Engineer: The target is Trafficking protein particle complex subunit 2-like protein, from Kickxellaceae: MKLRCIAILNRQDIPVYMRSFDDAPSEESTVKYQYLAHTSVDVIEERMANAKSSSDLYLGLLQTVGELAIYGYVLNTGARILLVISVPESVVRSAAIREIFQQIHAGYIALICNPFNEGGKLVSSKFDLIINELGRVHAA

The starting design is an 87-residue minibinder: PMSAKEQMFLIAFIKENFEGNSEEMKEALRKVLDSPESSPEELVEEFGLDPELYRKTAAEYEELIENGEDFGDWDEEWLEAWKEKLR

The predicted pose of the binder on its target:
């Protein structure tokens, strides 16, 4: 699988983070990921309304659009994490996707709890390093 | 009294769950730092938040740490920095 985009939305479904891993980023690809994140909100809300269990944060596959698959994860605190991946020829294992979400989750919590981080200083933060590593490991 | 780790867990929980304005959230964070003798449940209820949700969330933070994730220095250095930031 190839990781294409990571997005984080707050409880009010406002994007607070978006990172594209496309080799040649363009205005068109940026708008595409913003659109996919926006349309995923309705799917997340439907899944949460129908789910009676609150113990599993992983929502699984939310939608597919062309060659892209979007996976969802909702923190107990209400933030949403979205992964956009290229659909491979082989089946993507849920354990691999869960592990990516867990790493992002831990990095996000560390980001919000770190008193030395300012909103405009995310480039050098531990969070950016985690996200960059995920993009490198999942480039194939 | 709350440990440094418990205070940091409560800070994280408030930053994710608090529904008041920015000044109200800062006041809640100050109370966590100024009240180490209080239990996390007392402070969570005082802030109008759900203590059972806190326990569940704290257990997940602990599991993330157990899985080898580094949350930074959840200790006195970060707490002192928070105290200065919130003064």
């Amino acid at each position: 699988m190839k990781l294409r985009c990571i997005a984080i939305l707050n409880r009010q479904d406002i994007p607070v983070y978006m990172r594209s891993f496309d080799d040649a980023p363009s205005e068109e690809s940026t708008v595409k990921y913003q659109y996919l994140a926006h349309t995923s909100v309705d799917v997340i809300e439907e899944r949460m309304a129908n789910a009676k269990s609150s113990s599993d944060l992983y929502l699984g596959l939310l939608q597919t659009v062309g060659e892209l698959a979007i996976y969802g994860y909702v923190l107990n605190t209400g933030a949403r994490i979205l992964l956009v991946i290229s659909v491979p020829e082989s089946v993507v294992r849920s354990a691999a996707i869960r592990e990516i979400f867990q790493q992002i989750h831990a990095g996000y919590i560390a980001l919000i709890c770190n008193p030395f981080n300012e909103g405009g200083k995310l480039v050098s933060s531990k969070f950016d390093l985690i996200i960059n590593e995920l993009g490198r490991v999942h480039a194939a | 009294p709350m440990s440094a780790k418990e205070q940091m867990f409560l800070i994280a929980f408030i930053k994710e769950n608090f529904e008041g304005n920015s000044e109200e959230m800062k006041e809640a964070l100050r109370k966590v730092l100024d009240s180490p003798e209080s239990s996390p449940e007392e402070l969570v209820e005082e802030f109008g938040l759900d203590p059972e949700l806190y326990r569940k969330t704290a257990a997940e933070y602990e599991e993330l740490i157990e899985n080898g994730e580094d949350f930074g220095d959840w200790d006195e250095e970060w707490l002192e920095a928070w105290k200065e930031k919130l003064r």

Where do they meet?

Analyst: The binder covers a helical stretch of the target bearing His105, Ala106, Ile109, Ile112 and Cys113, and the following loop with Pro115 and Phe116. It also reaches target Arg11, Leu57, Asn76, Thr77 and Lys126. All structures and binding effects here come from calculation rather than experiment.

Engineer: What does A81G do in the binder's fifth helix?

Analyst: Predicted binding is about the same, so the baseline stands. Binder Ala81 rests against target Pro115 and Phe116, which glycine only grazes. The methyl group seems dispensable, though new contacts elsewhere, including binder Trp78 with target Ala110, may compensate.

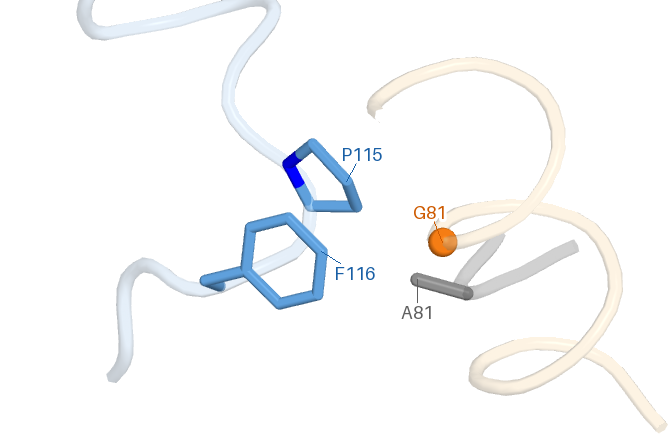
A81G beside target Pro115 and Phe116, with the old side chain gray, the new one orange and target residues blue. Here and below, any dashes link polar atoms that lie close in one sampled model; the text goes by what most predictions agree on, which may be fewer bonds.

Engineer: And E60K, in the fourth helix?

Analyst: This design is predicted to bind more tightly and becomes the baseline. Binder Glu60 touches target Leu57 and hydrogen-bonds to Asn76. Lysine keeps Leu57 and trades that bond for contact with target His105, which may suit its longer hydrocarbon stem. Binder Glu19 also gains a salt bridge to target Arg11, but that appears with A81G too, without net benefit.

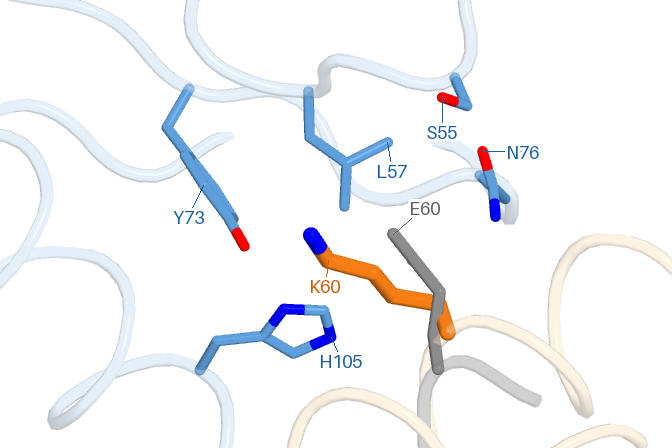
E60K among target Leu57, Asn76 and His105.

Engineer: What about serine at binder position 81, A81S?

Analyst: Predicted binding is far weaker, and alanine stays. The binder can no longer be placed reliably, so its new contacts are unknown. Since glycine is tolerated, the trouble may be added bulk or a polar hydroxyl beside the target's nonpolar Pro115 and Phe116.

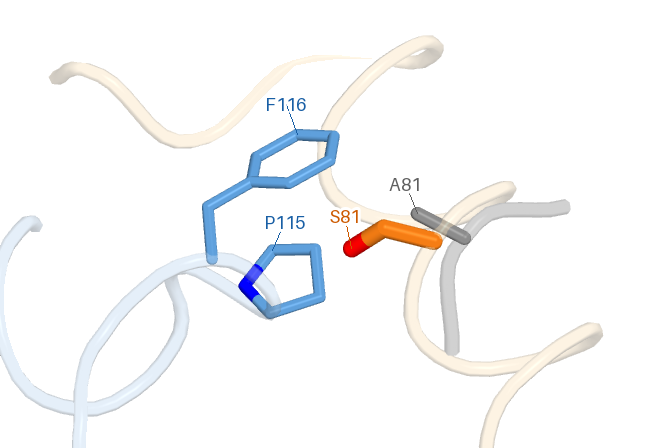
A81S overlaid on the earlier design's pose, near target Pro115 and Phe116.

Engineer: How does W78Y fare in that same helix?

Analyst: It is strongly disfavored by the calculation. Binder Trp78 lies across target Cys113, Asn114 and Pro115, while the tyrosine design has no dependable binding geometry. A smaller aromatic ring with a hydroxyl may be unable to cover that patch.

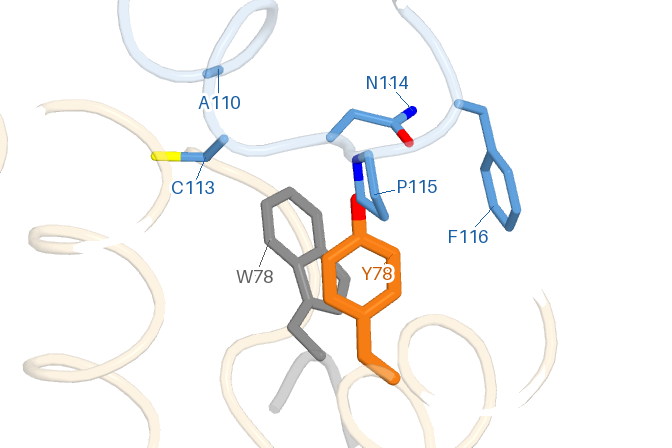
W78Y with target Cys113, Asn114 and Pro115.

Engineer: What happens with L53Q, in the fourth helix?

Analyst: Predicted affinity is lower, so leucine stays. Binder Leu53 leans on target Asn76, which glutamine scarcely reaches, and binder Glu16 loses contact with target Tyr108. Even beside a polar residue, a close fit may matter more than polarity.

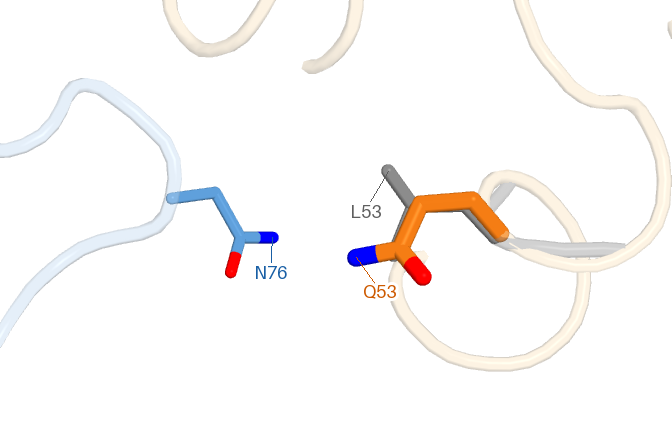
L53Q near target Asn76, with the old binder overlaid on the new pose.

Engineer: And K60Y/A81V together?

Analyst: The pair is predicted to bind much more weakly. Binder Lys60 meets target Leu57 and His105 in the baseline, and binder Ala81 meets Pro115 and Phe116, but the variant's placement is uncertain. Branched valine could crowd the target loop, or tyrosine could fit poorly; their effects cannot be separated.

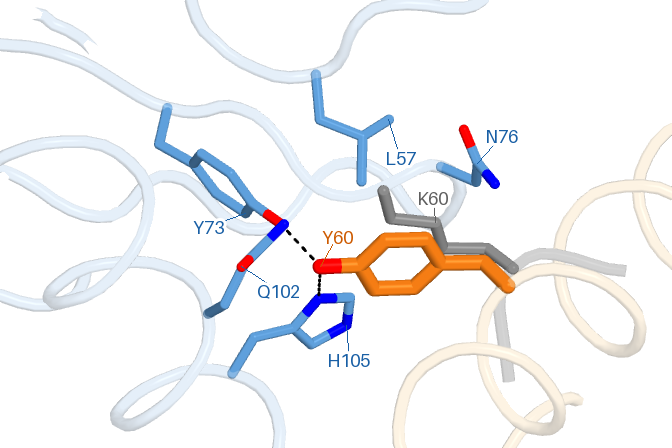
K60Y among target Leu57, Asn76 and His105.

Engineer: What about E16Q/L53F?

Analyst: The predicted effect is strongly negative, with no trustworthy arrangement to inspect. In the baseline, Glu16 in the binder's first helix hydrogen-bonds to target Thr77 and touches Tyr108 and Ile112. Glutamine removes its charge, while phenylalanine adds bulk where the binder meets target Asn76. Either could be responsible.

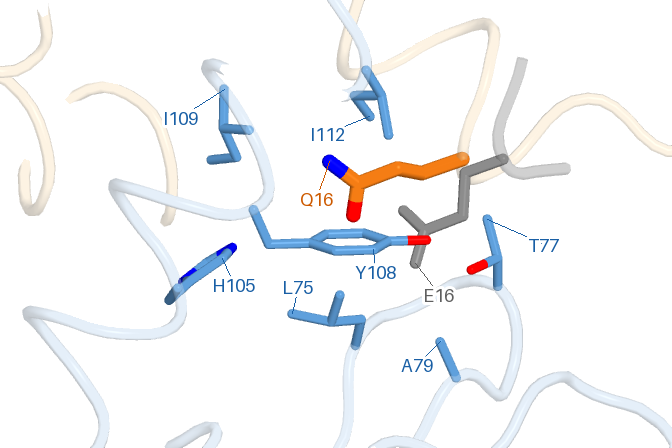
E16Q near target Thr77, Tyr108 and Ile112.

Engineer: Does N67Q, in the fourth helix, change anything?

Analyst: Predicted binding is weaker, so asparagine stays. Glutamine carries the same amide on a longer stem, and both residues only brush target Gln102. The contacts do not explain the loss.

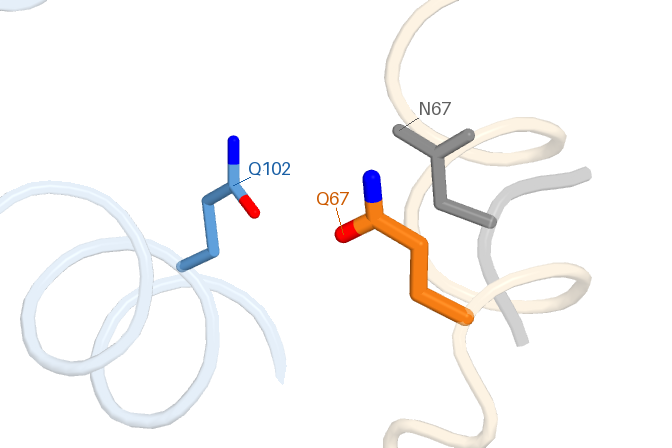
N67Q beside target Gln102.

Engineer: How about E16Q/L53E?

Analyst: Predicted affinity is far lower, and the binder's position is unresolved. This design puts a charge where leucine meets target Asn76 and again neutralizes the binder's partner for target Thr77. E16Q is common to two poor designs, but a polar residue at binder position 53 is also disfavored alone, so the cause remains open.

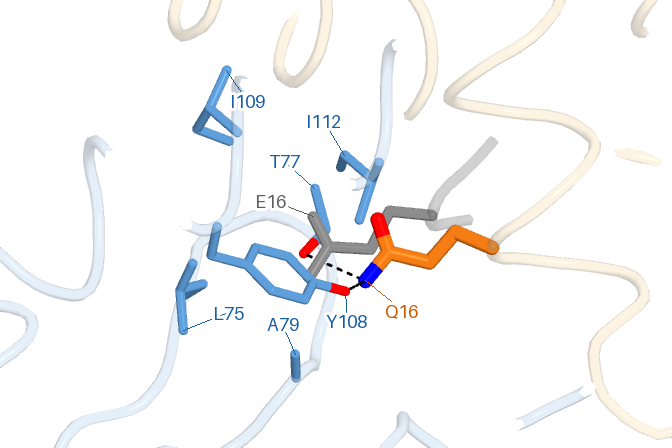
E16Q with target Leu75, Thr77, Tyr108 and Ile112.

Engineer: What does W78S do?

Analyst: It is predicted to bind far more weakly, with no reliable placement. Serine has little surface to replace tryptophan's contact with target Cys113, Asn114 and Pro115. Together with W78Y, this suggests that the patch needs the broad indole ring. The baseline still carries only E60K.

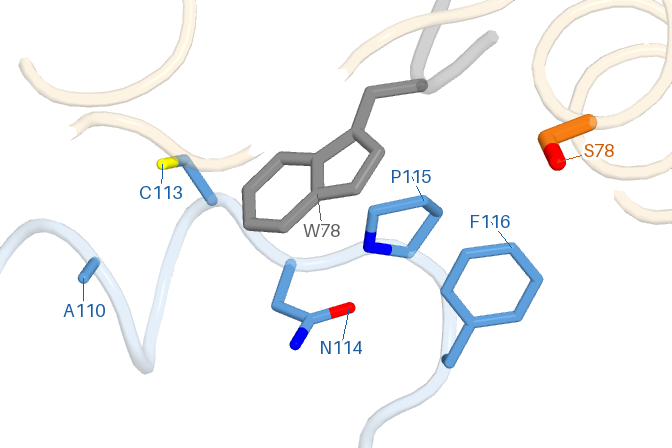
W78S overlaid on the earlier design's pose, near target Cys113, Asn114 and Pro115.

Engineer: And K15R, in the first helix?

Analyst: Predicted binding is much stronger, and K15R joins the baseline. Binder Lys15 only rests against target Ile112 in the E60K design. Arginine keeps that contact, reaches target Cys113 and restores a hydrogen bond to the Ile112 backbone seen in the starting design. The charge is unchanged, so the gain plausibly reflects the guanidinium group's reach and hydrogen-bonding geometry.

Other contacts shift too. Binder Glu77 and Trp78 pick up target Phe116, and binder Glu19 swaps its salt bridge for a hydrogen bond to target Asn10. Binder Glu16 and Asn17 lose their packing against target Tyr108 and Thr77, respectively.

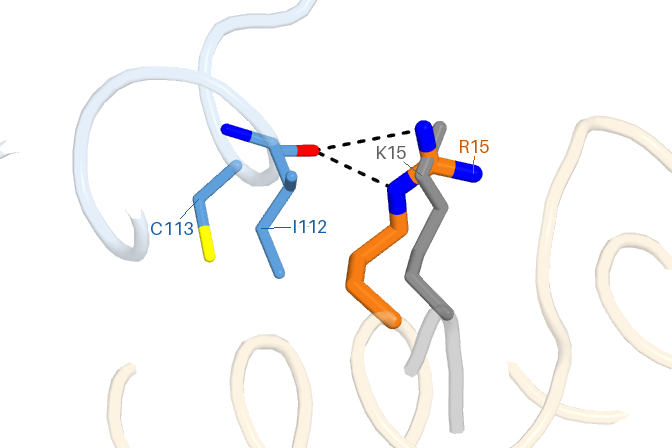
K15R beside target Ile112 and Cys113.

Engineer: What about W74M, in the loop before the binder's fifth helix?

Analyst: The calculation strongly disfavors it. Binder Trp74 sits against target Cys113, whereas methionine makes no lasting contact with the target. Binder Ala12 gains target Ile112, but binder Glu77 loses Phe116. A flexible chain seems a poor substitute for the rigid ring.

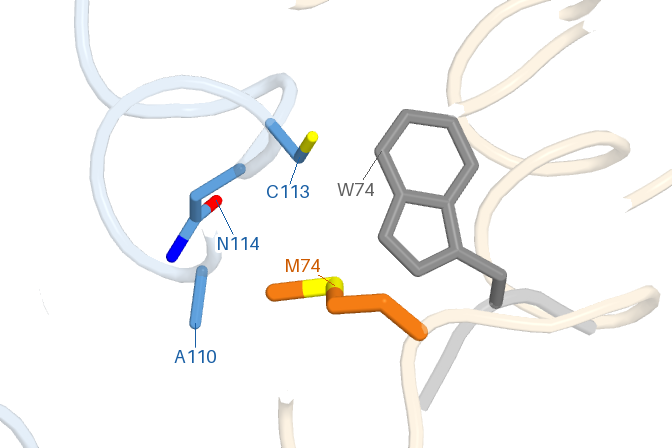
W74M near target Ala110, Cys113 and Asn114.

Engineer: And two leucines in that loop, F71L/W74L?

Analyst: Predicted affinity is much lower. Binder Leu71 still meets target Ala106 and Ile109, and binder Leu74 still meets Cys113, as the aromatic residues do. The smaller side chains may fill the space less well, and hydrogen bonds to target Asn10 and Asn76 disappear elsewhere. This design alone cannot divide the loss between them.

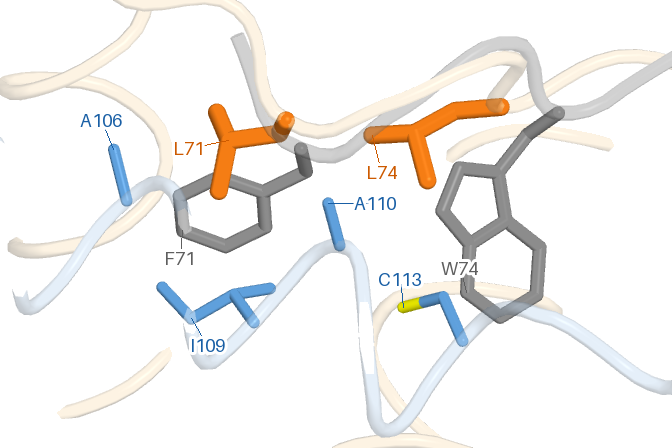
F71L/W74L with target Ala106, Ile109 and Cys113.

Engineer: How does Y61I fare, in the fourth helix?

Analyst: Its predicted effect is large and negative. Binder Tyr61 presses against target Ile109, and the isoleucine design yields no credible geometry. A shorter, branched side chain may fail to reach the target or may support the binder's fold less well.

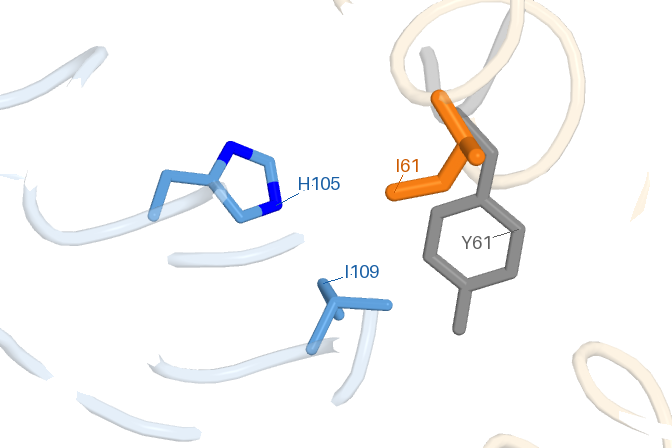
Y61I near target His105 and Ile109.

Engineer: What happens with K85F, in the fifth helix?

Analyst: Predicted affinity is essentially unchanged, so lysine stays. Binder Lys85 hydrogen-bonds to the backbone of target Pro115, while phenylalanine lies against that proline. Binder Glu16 gains target Ile112, and binder Glu77 and Trp78 lose Phe116. The gains and losses may roughly cancel.

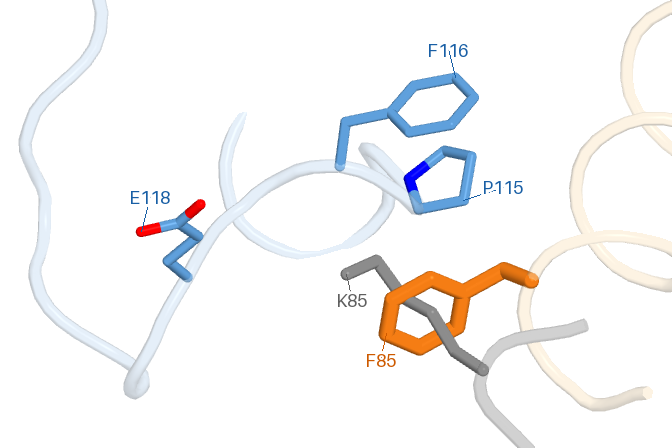
K85F beside target Pro115, Phe116 and Glu118.

Engineer: What does F71L do by itself?

Analyst: Predicted binding is far weaker, and the baseline remains K15R/E60K. Leucine touches target Ala106 and Ile109 just as phenylalanine does, so the local contacts offer no clear explanation. Elsewhere the binder loses contacts with target Asn10 and Phe116 and gains others with Arg11, Gln102 and His105, perhaps reflecting a shift in its seating.

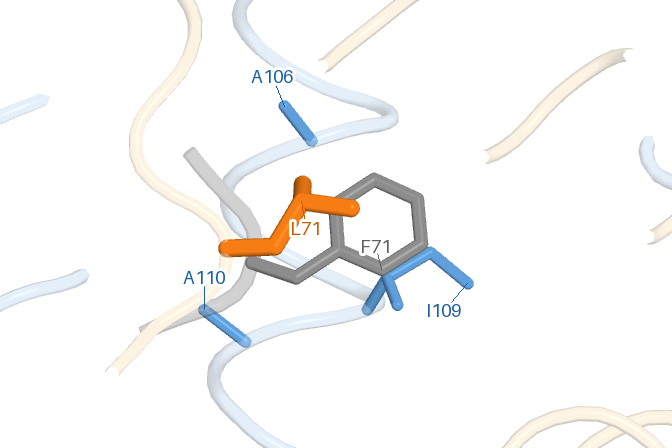
F71L with target Ala106, Ile109 and Ala110.

Engineer: And E69Y/F71L, both in that binder loop?

Analyst: The pair is favored by the calculation and becomes the baseline. Binder Glu69 touches target Gln103 and Ala106; tyrosine keeps both and extends to Gln102. Binder Leu71 retains target Ala106 and Ile109. Elsewhere, binder Lys60 regains target His105, binder Asn67 loses a hydrogen bond to Gln102, and binder Trp74 leaves Cys113.

Because F71L alone is strongly disfavored, E69Y accounts for the recovery, probably by laying a broad ring against the target helix. Whether tyrosine would do as well with binder Phe71 is unknown.

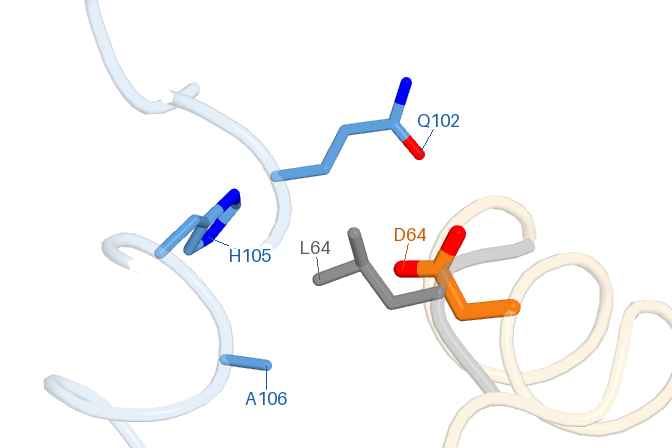
L64D overlaid on the earlier design's pose, near target Gln102, His105 and Ala106.

Engineer: What about L64D/E77Y, which precedes that pair and is compared with the K15R/E60K baseline?

Analyst: It is predicted to bind much more weakly and is not carried forward. Binder Leu64 lies against target Gln102 and His105, and binder Glu77 against Phe116, but the variant's contacts cannot be trusted. Burying aspartate's charge could be costly, though neither substitution is isolated.

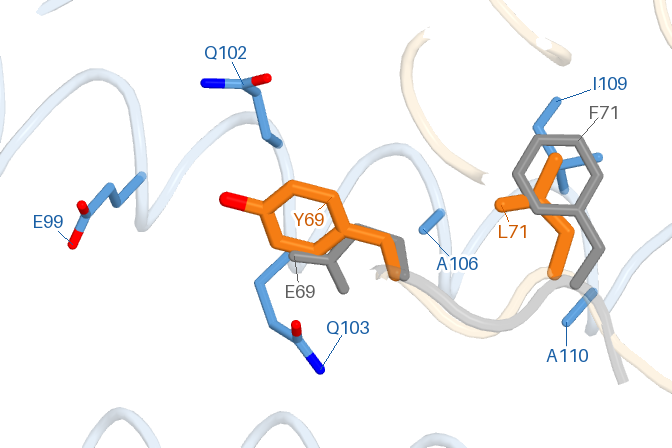
E69Y/F71L among target Gln102, Gln103, Ala106 and Ile109.

Engineer: Which design is best overall?

Analyst: K15R/E60K/E69Y/F71L, which is predicted to bind far more tightly than the start, with a confidently modelled interface: PMSAKEQMFLIAFIRENFEGNSEEMKEALRKVLDSPESSPEELVEEFGLDPELYRKTAAKYEELIENGYDLGDWDEEWLEAWKEKLR

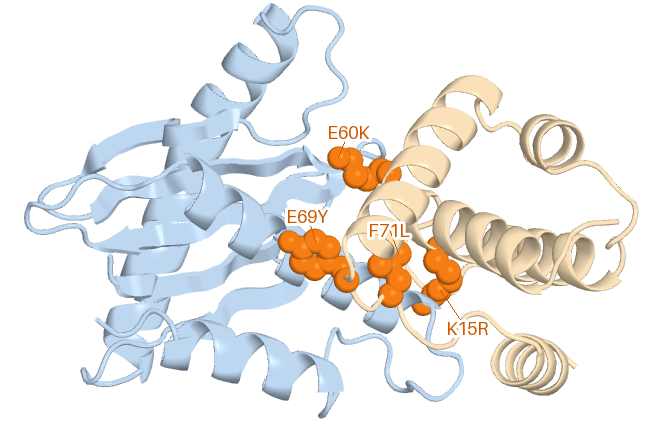
The whole final complex, with the target pale blue, the binder pale orange and side chains that differ from the start as orange spheres.

Engineer: What does this target want from a binder?

Analyst: The predictions favor broad side chains covering the target from Gln102 to Phe116. On the binder, that means tyrosine at 61 and 69 and tryptophan at 74 and 78. They also favor arginine at 15 for the target's Ile112 backbone, lysine at 60 near target Leu57 and His105, leucine at 53, and alanine or glycine at 81. Position 85 accepts lysine or phenylalanine. Binder Glu16, Leu64, Asp70 and Trp82 make further contacts whose individual worth is untested.

The predictions argue against shrinking the binder's aromatics at 61, 74 and 78, placing polar side chains at 53 or 81, lengthening Asn67 to glutamine, and introducing Leu71 without Tyr69.